# Reshaping a nanobody against an AfsR/SARP regulator

The starting design is a 122-residue nanobody, modelled against helices and a neighbouring strand of an AfsR/SARP family transcriptional regulator from Bacillaceae. All structures and binding effects here are computed, not observed.

Target, possibly a single domain: MKWRTSKAKELFAYMLEHKNEMIYRDTILELFWPESDIDKAPKQLYTAIYTIRKTLKNYGVEGVGISSTLLSSGYKLVVENIVVDVEQWLSPPI

Starting nanobody: QVQLVESGGGLVQAGGSLRLSCAASGRTFRIEDMGWFRQAPGKERDIVAAIELREGYTYYADSVKGRFTISRDNAKNTVYLQMNSLKPEDTAVYYCNAYTIPLSTGSGTFSWGQGTQVTVSS

Computed backbone of the complex, before any changes:
Amino acid sequence: MKWRTSKAKELFAYMLEHKNEMIYRDTILELFWPESDIDKAPKQLYTAIYTIRKTLKNYGVEGVGISSTLLSSGYKLVVENIVVDVEQWLSPPI
Amino acid sequence: QVQLVESGGGLVQAGGSLRLSCAASGRTFRIEDMGWFRQAPGKERDIVAAIELREGYTYYADSVKGRFTISRDNAKNTVYLQMNSLKPEDTAVYYCNAYTIPLSTGSGTFSWGQGTQVTVSS
């Protein structure tokens, strides 16, 4: 699977390790953008989230998506009981 | 399932402006973001701009930063793309898109409009 940025790939791997669990936005920002300024980091996070959504769609991955809730500022990678192919999704293109 | 209707495409000279609109309708889902992709002949469909509807975070492709502005009207479930300083390279079919999350549990997904042609002549 070809990833546009290493940041989006790294975030997807983290979310996949925590699949079906809510991850707070501030937790993600601290892990992935600890040195970005307060105005830049949330935009960079949205960019990474959108990149992941697009990548999953481009490769026809069904039953996997990124959802949020109205009650919390966070994201969840929802995996609907399908076999996860981590090697194919995280491997560089040949 | 969401229905997305684009409008505002057309022919314009280089340096000109156009404003695209996309209205969303439908039930049983929440729209997290809306945006615009474009597809030039012989190329893959690629992102142009997106806006997250709750907090208003925006995303722009590098090729359109400073020239295009995405905005929203949540009361109408509508987003707008203001395209200024248009170049021949901006010629494409522009597709509205939405990332929707079902009101029940489940993964979110993309929904697409039928597209509107934008042609920029030199």

Numbering runs sequentially along each chain, without an antibody scheme.

In CDR1, the binder's Glu32 and Asp33 form salt bridges with target Arg53. In CDR2, Ala50, Glu52, Tyr57 and Tyr59 gather around target Tyr46. CDR3 reaches the target strand at Ile66 and Ser67, and lays Phe110 against the target's helical Tyr50, Arg53, Lys54 and Lys57. The framework also meets that helix.

Each mutant changes the working design, meaning the best nanobody so far.

## Mutant 1: Asp108

If aspartate goes in place of Gly108, the working design is predicted to remain the better binder. The glycine only grazes target Gly65, and the mutant cannot be placed reliably. One possible reason is that a charge would have to shed water beside this strand without finding a partner.

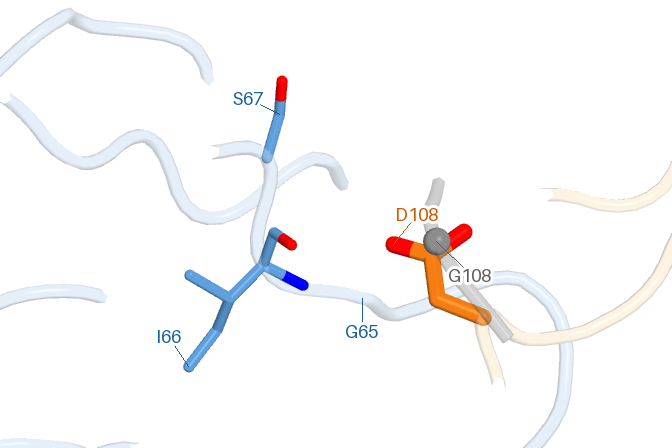
Aspartate in place of Gly108 near target Gly65, Ile66 and Ser67, with the old residue gray, the new orange and the target blue. Dashes in these pictures mark polar contacts in a single prediction; only those that persist from model to model count as bonds in the text.

## Mutant 2: Glu101

With glutamate in place of Ile101, predicted binding suffers. Isoleucine rests against target Ser67, while the mutant gives no dependable pose to compare. Glutamate seems a poor fit in the present arrangement, though the contacts do not say why.

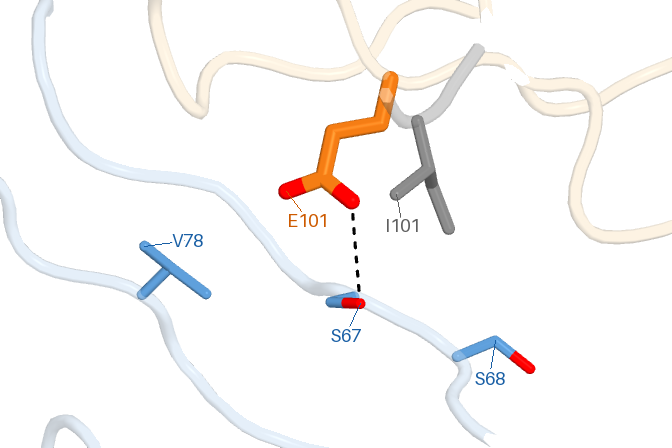
Glutamate in place of Ile101, with target Ser67, Ser68 and Val78.

## Mutant 3: Arg50, Ser54 and Leu99

Arginine in place of Ala50, serine in place of Arg54 and leucine in place of Tyr99 bring a loss in predicted affinity. The small alanine fits against target Tyr46 and Tyr50, while binder Arg54 and Tyr99 hydrogen-bond to the target backbone at Thr69 and Ile66, respectively. Crowding or lost bonds could be responsible, but the new pose is uncertain and no change is isolated.

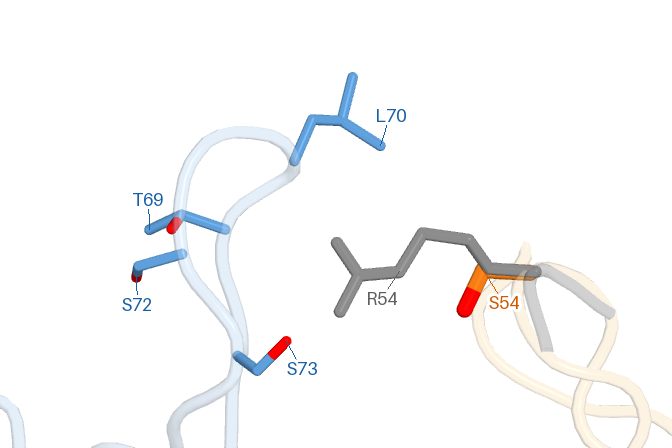
Serine in place of Arg54, overlaid on the earlier pose, with target Thr69, Leu70, Ser72 and Ser73.

## Mutant 4: Phe59

When it comes to phenylalanine in place of Tyr59, modelled binding stays about where it was. Either ring lies against target Tyr46 and Thr47, suggesting that the hydroxyl adds little. The working design keeps its tyrosine.

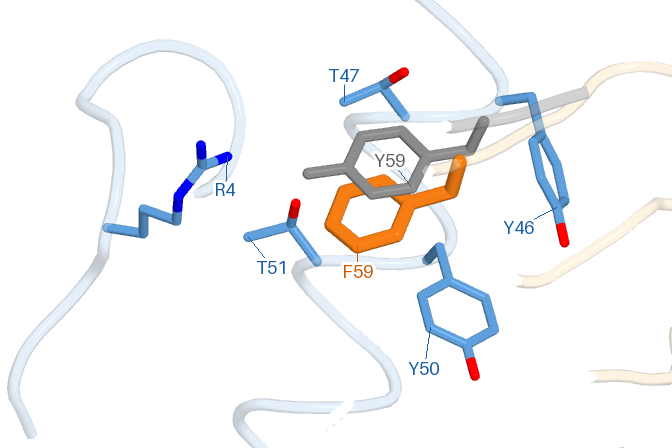
Phenylalanine in place of Tyr59, with target Tyr46, Thr47 and Tyr50.

## Mutant 5: Asp32 and Glu101

Once aspartate is put in place of Glu32 and glutamate in place of Ile101, the predicted interaction is undermined. Originally, Glu32 pairs with target Arg53 and hydrogen-bonds to target Ser68, while Ile101 touches target Ser67. No trustworthy pose emerges. Glu101 already hurts this design alone, so the aspartate's effect is unclear.

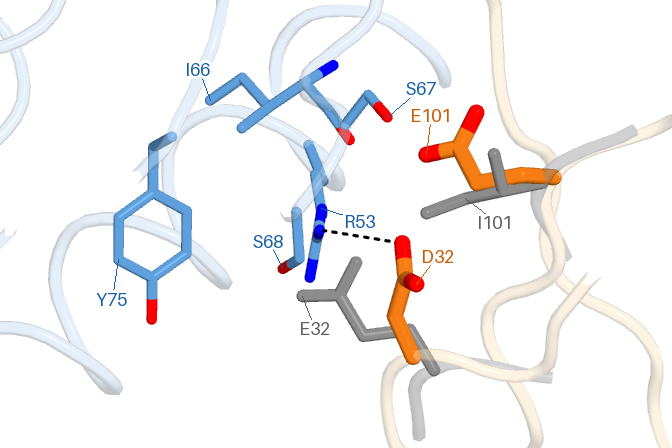
Aspartate in place of Glu32 and glutamate in place of Ile101, with target Arg53, Ser67 and Ser68.

## Mutant 6: Leu106

If leucine goes in place of Gly106, the working design is expected to stay ahead. Glycine skims target Ser67, Val78 and Glu80, and the mutant's placement is unresolved. The loop may need glycine's small size or backbone freedom here.

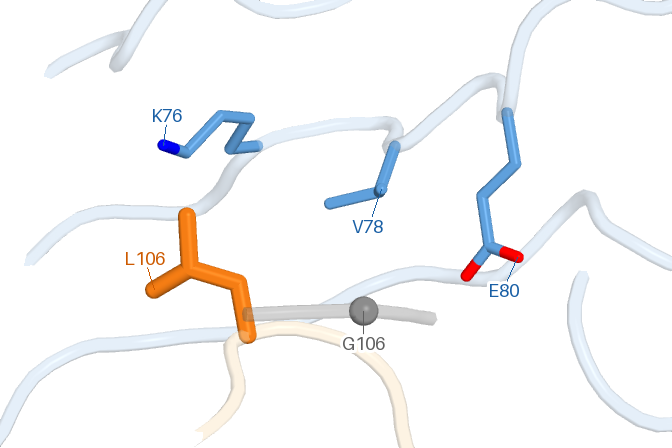
Leucine in place of Gly106, overlaid on the earlier pose, with target Lys76, Val78 and Glu80.

## Mutant 7: Tyr55 and Leu99

With tyrosine in place of Glu55 and leucine in place of Tyr99, computed binding suffers. Glu55 hardly reaches the target, whereas Tyr99 leans on target Arg53 and bonds to the backbone of target Ile66. Leucine's side chain cannot make that bond, but with paired changes and no reliable pose, the cause stays open.

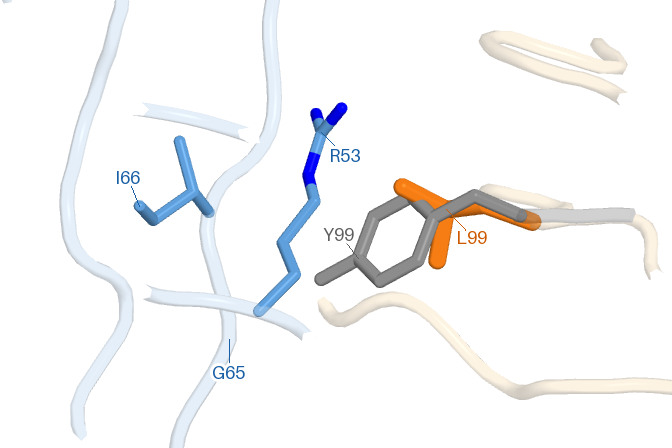
Leucine in place of Tyr99, overlaid on the earlier pose, with target Arg53, Gly65 and Ile66.

## Mutant 8: Asp32, Asp55 and Phe59

Aspartate in place of Glu32, aspartate in place of Glu55 and phenylalanine in place of Tyr59 bring a large gain in predicted affinity.

The nanobody shifts. Its residue 32 gives up the salt bridge to target Arg53 and hydrogen-bonds to target Ser67 and the Ser68 backbone. Asp55 forms a salt bridge with target Arg25, which the glutamate only brushed. Phe59 stays on target Tyr46 and trades target Thr47 for Pro42. The binder's unchanged Glu52 also gains bonds to target Arg25 and Tyr75.

Shorter acids keep their charge and may allow a better seating, though no single change can take the credit. All three enter the working design.

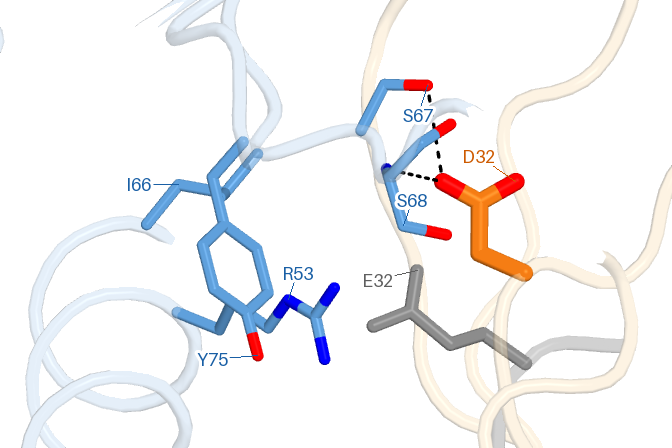
Aspartate in place of Glu32, with target Arg53, Ser67, Ser68 and Tyr75.

## Mutant 9: Asp97 and Phe108

Now, with aspartate in place of Asn97 and phenylalanine in place of Gly108, predicted binding gets better. Asn97 scarcely meets target Tyr46, but Asp97 forms a salt bridge with target Lys54. Gly108 had a backbone hydrogen bond to target Val64, whereas Phe108 spreads over target Gly65, Ile66, Ser67 and Val78.

The pose moves again, bringing binder Arg30 onto target Ser68 and Leu70. Charge pairing and newly buried surface could each help, and both changes are kept.

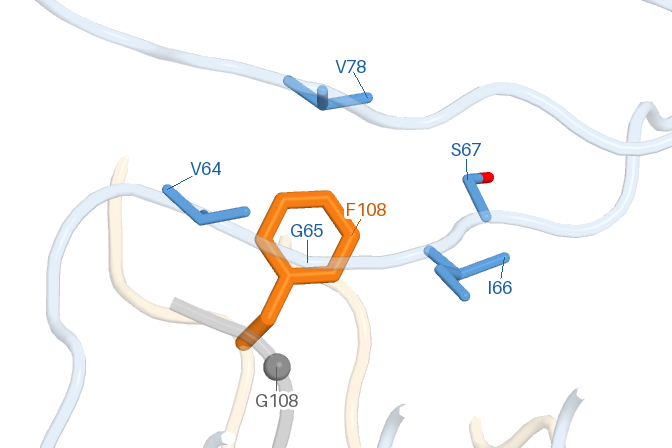
Phenylalanine in place of Gly108, with target Val64, Gly65, Ile66, Ser67 and Val78.

## Mutant 10: Ile57

Once isoleucine stands in place of Tyr57, the modelled interaction is severely undermined. Isoleucine still touches target Pro42, Lys43 and Tyr46, but cannot hydrogen-bond to target Arg25. Backbone bonds from binder Ile51 and Glu52 to target Tyr46 also vanish. Hydrophobic contact alone seems insufficient here.

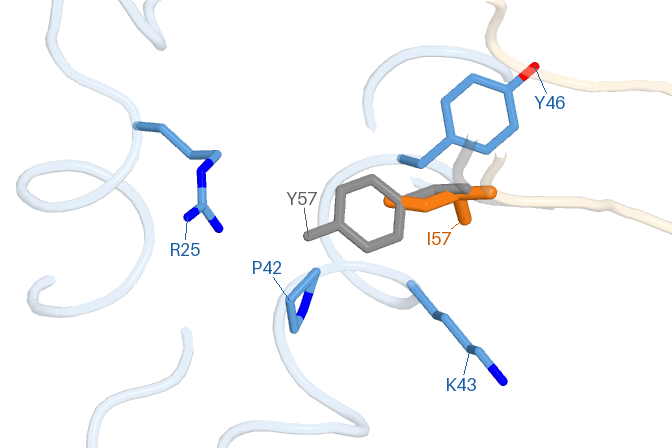
Isoleucine in place of Tyr57, with target Arg25, Pro42, Lys43 and Tyr46.

## Mutant 11: Thr30, Asn33 and Trp110

If threonine goes in place of Arg30, asparagine in place of Asp33 and tryptophan in place of Phe110, the working design is predicted to be the better binder by far. Thr30 loses arginine's hold on target Ser67, Ser68 and Leu70. Neutral Asn33 loses the salt bridge to target Arg53 and the hydrogen bond to target Tyr46. Trp110 keeps phenylalanine's neighbours, so the CDR1 losses are the likelier cause, although tryptophan is not cleared.

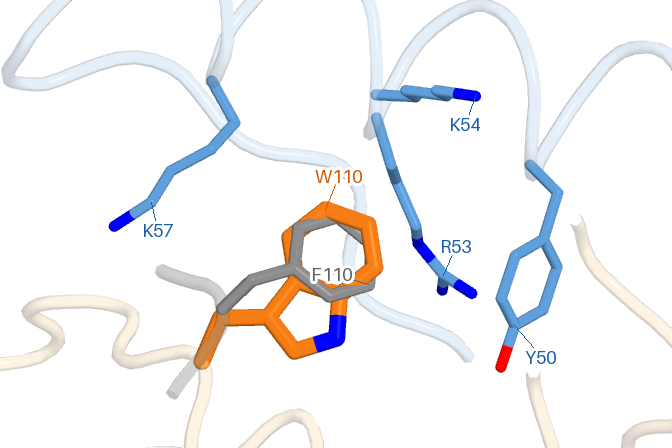
Tryptophan in place of Phe110, with target Tyr50, Arg53, Lys54 and Lys57.

## Mutant 12: Lys58

With lysine in place of Thr58, predicted binding suffers. Threonine makes glancing contact with target Tyr46, and lysine with target Lys43. Like charges may repel, and binder Arg30, Asp32 and Ile51 lose hydrogen bonds, but such faint local contact explains little.

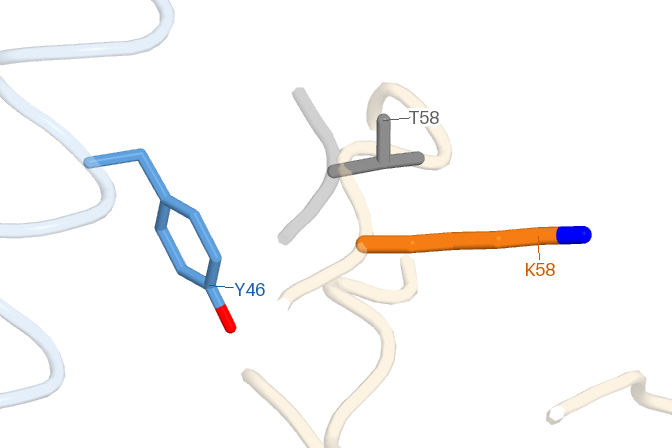
Lysine in place of Thr58, with target Tyr46.

## Mutant 13: Ser55 and Lys57

Serine in place of Asp55 and lysine in place of Tyr57 bring a large loss in computed affinity. Both original residues engage target Arg25, through a salt bridge and a hydrogen bond respectively. The mutant has no convincing pose, but removing an acid and adding a base near target Arg25 and Lys43 plausibly spoils the charge match.

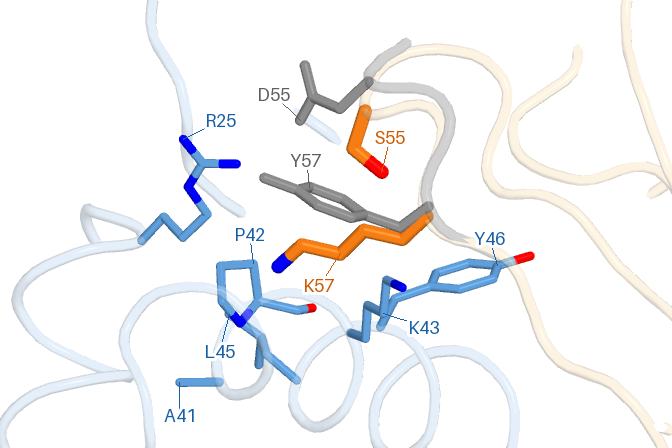
Serine in place of Asp55 and lysine in place of Tyr57, overlaid on the earlier pose, with target Arg25, Pro42, Lys43 and Tyr46.

## Mutant 14: Met99, Tyr101 and Gln108

When it comes to methionine in place of Tyr99, tyrosine in place of Ile101 and glutamine in place of Phe108, predicted binding gets much worse. The original trio lines the target strand from Gly65 to Ser67. Losing Tyr99's hydrogen bond and Phe108's nonpolar face could matter, as could extra bulk at 101. The mutant cannot be positioned with confidence, and the effects remain entangled.

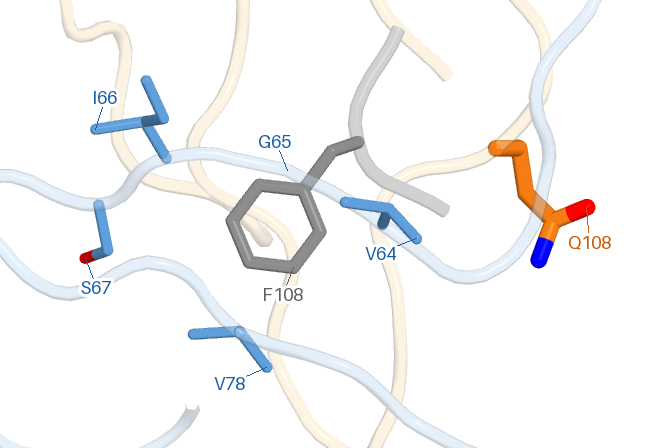
Glutamine in place of Phe108, overlaid on the earlier pose, with target Gly65, Ile66, Ser67 and Val78.

## Mutant 15: Leu52

Once leucine is in place of Glu52, the computed interaction weakens. Leucine still rests on target Tyr46, but the backbone bond to that residue and the hydrogen bond to target Tyr75 disappear. Binder Asp33 gains a salt bridge to target Lys54 while losing its own bond to target Tyr46. Position 52 appears to need a polar tip.

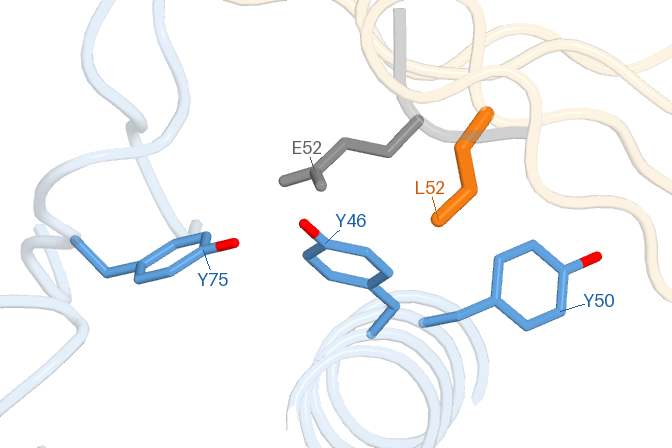
Leucine in place of Glu52, with target Tyr46, Tyr50 and Tyr75.

## Mutant 16: Asn54

If asparagine goes in place of Arg54, the working design is expected to remain far stronger. Arginine stretches along target Ser68 and Ser73 to bond with the target backbone at Thr69 and Gly74. The shorter asparagine bonds to target Ser68 and touches Leu70 instead, while binder Ile51 and Glu52 lose their backbone bonds to target Tyr46. Arginine's reach may help hold CDR2 in position.

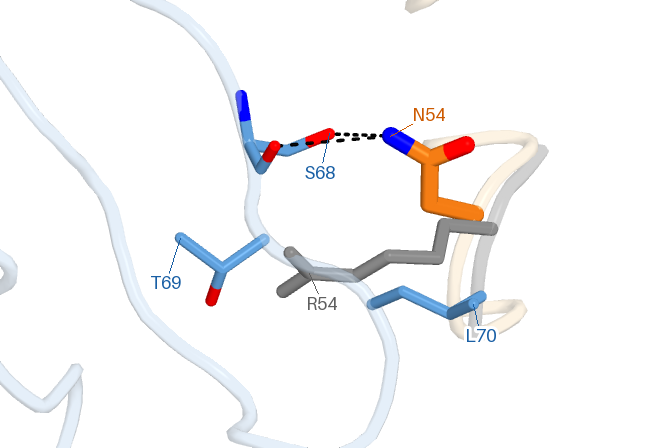
Asparagine in place of Arg54, with the old binder overlaid on the new pose beside target Ser68, Thr69 and Leu70.

## Mutant 17: Val57

With valine in place of Tyr57, predicted binding suffers badly. Valine keeps no lasting contact, giving up the bond to target Arg25 and the packing on target Pro42, Lys43 and Tyr46. Binder Lys65 also ends up near the like-charged target Lys43. As with isoleucine, a branched aliphatic group seems unable to replace the ring and its hydroxyl.

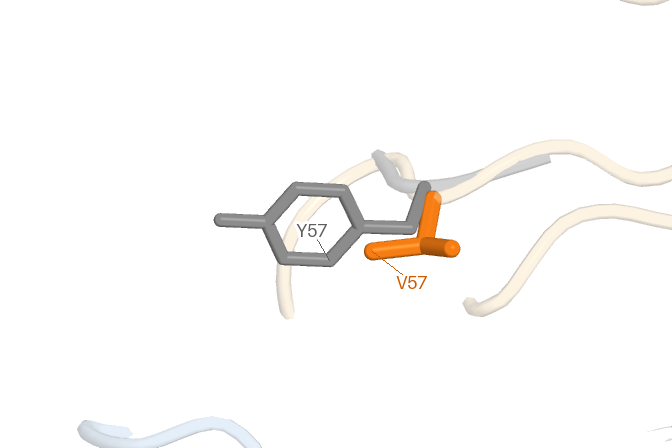
Valine in place of Tyr57, with the old binder overlaid on the new pose and no target residue near enough to draw.

## Mutant 18: Glu101

Glutamate in place of Ile101, made in the current working design, brings a gain in predicted affinity. It keeps isoleucine's contact with target Ser67 and adds a hydrogen bond to it. Binder Glu52 settles against target Tyr75, although some CDR1 contacts are lost. The change is kept.

The same change hurt the starting design. The intervening shifts in pose may have put the serine within the carboxylate's reach.

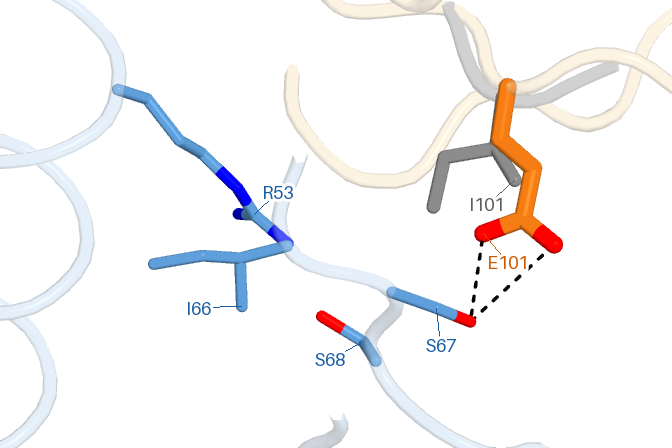
Glutamate in place of Ile101, with target Arg53, Ile66, Ser67 and Ser68.

## Mutant 19: Asn97

Now, with asparagine back in place of Asp97, modelled binding stays about where it was. The salt bridge to target Lys54 gives way to a faint touch on target Tyr46. As the pose shifts, CDR1 loses contacts, but binder Phe37 meets target Tyr46 and Tyr50, and binder Glu44 pairs with target Arg4. These gains may offset the losses. The working design retains Asp97.

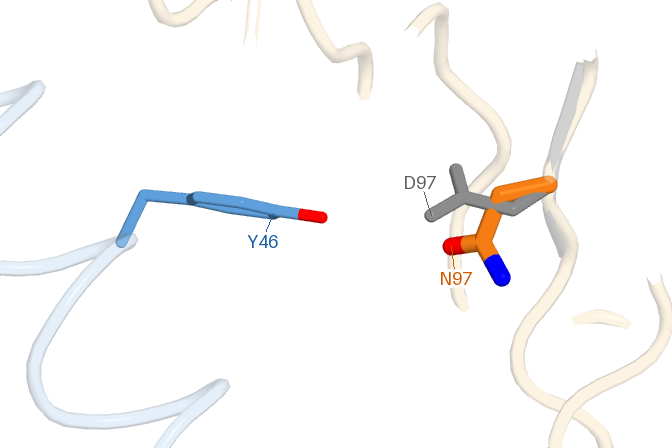
Asparagine in place of Asp97, with the old binder overlaid on the new pose beside target Tyr46.

## The resulting design

The best design is mutant 18, predicted to bind far better than the start, with a confidently modelled interface. Its new residues are Asp32, Asp55, Phe59, Asp97, Glu101 and Phe108.

Final nanobody: QVQLVESGGGLVQAGGSLRLSCAASGRTFRIDDMGWFRQAPGKERDIVAAIELRDGYTFYADSVKGRFTISRDNAKNTVYLQMNSLKPEDTAVYYCDAYTEPLSTGSFTFSWGQGTQVTVSS

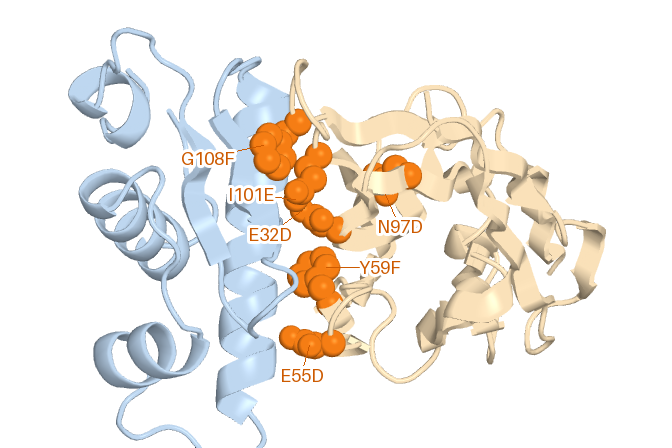
The whole final complex, with the target pale blue, the binder pale orange and side chains that differ from the start as orange spheres.

## What this target wants

The predictions favor aromatic rings on the target's helices and strand. Binder Tyr57 and Phe59 flank target Tyr46, with Tyr57 also bonding to target Arg25. Binder Phe110 covers the helix from target Tyr50 to Lys57, while Tyr99 and Phe108 meet the strand around target Ile66.

They also favor well-placed polar groups: short acids at binder 32 and 33 for target Arg53, glutamate at 52 for target Tyr75, and long arginines at 30 and 54 for the target backbone around Ser68 and Thr69. Binder Glu101 helps only in the remodelled interface, so a rejected change can deserve another try after the pose moves. The case for binder Asp55 and Asp97 is weaker, since the former's salt bridge is absent from the final model and the latter reverts at little predicted cost.

The changes to avoid are aliphatic residues at binder 52 or 57, a shorter side chain at 54, lysine near target Lys43, leucine at binder 106 and aspartate at 108.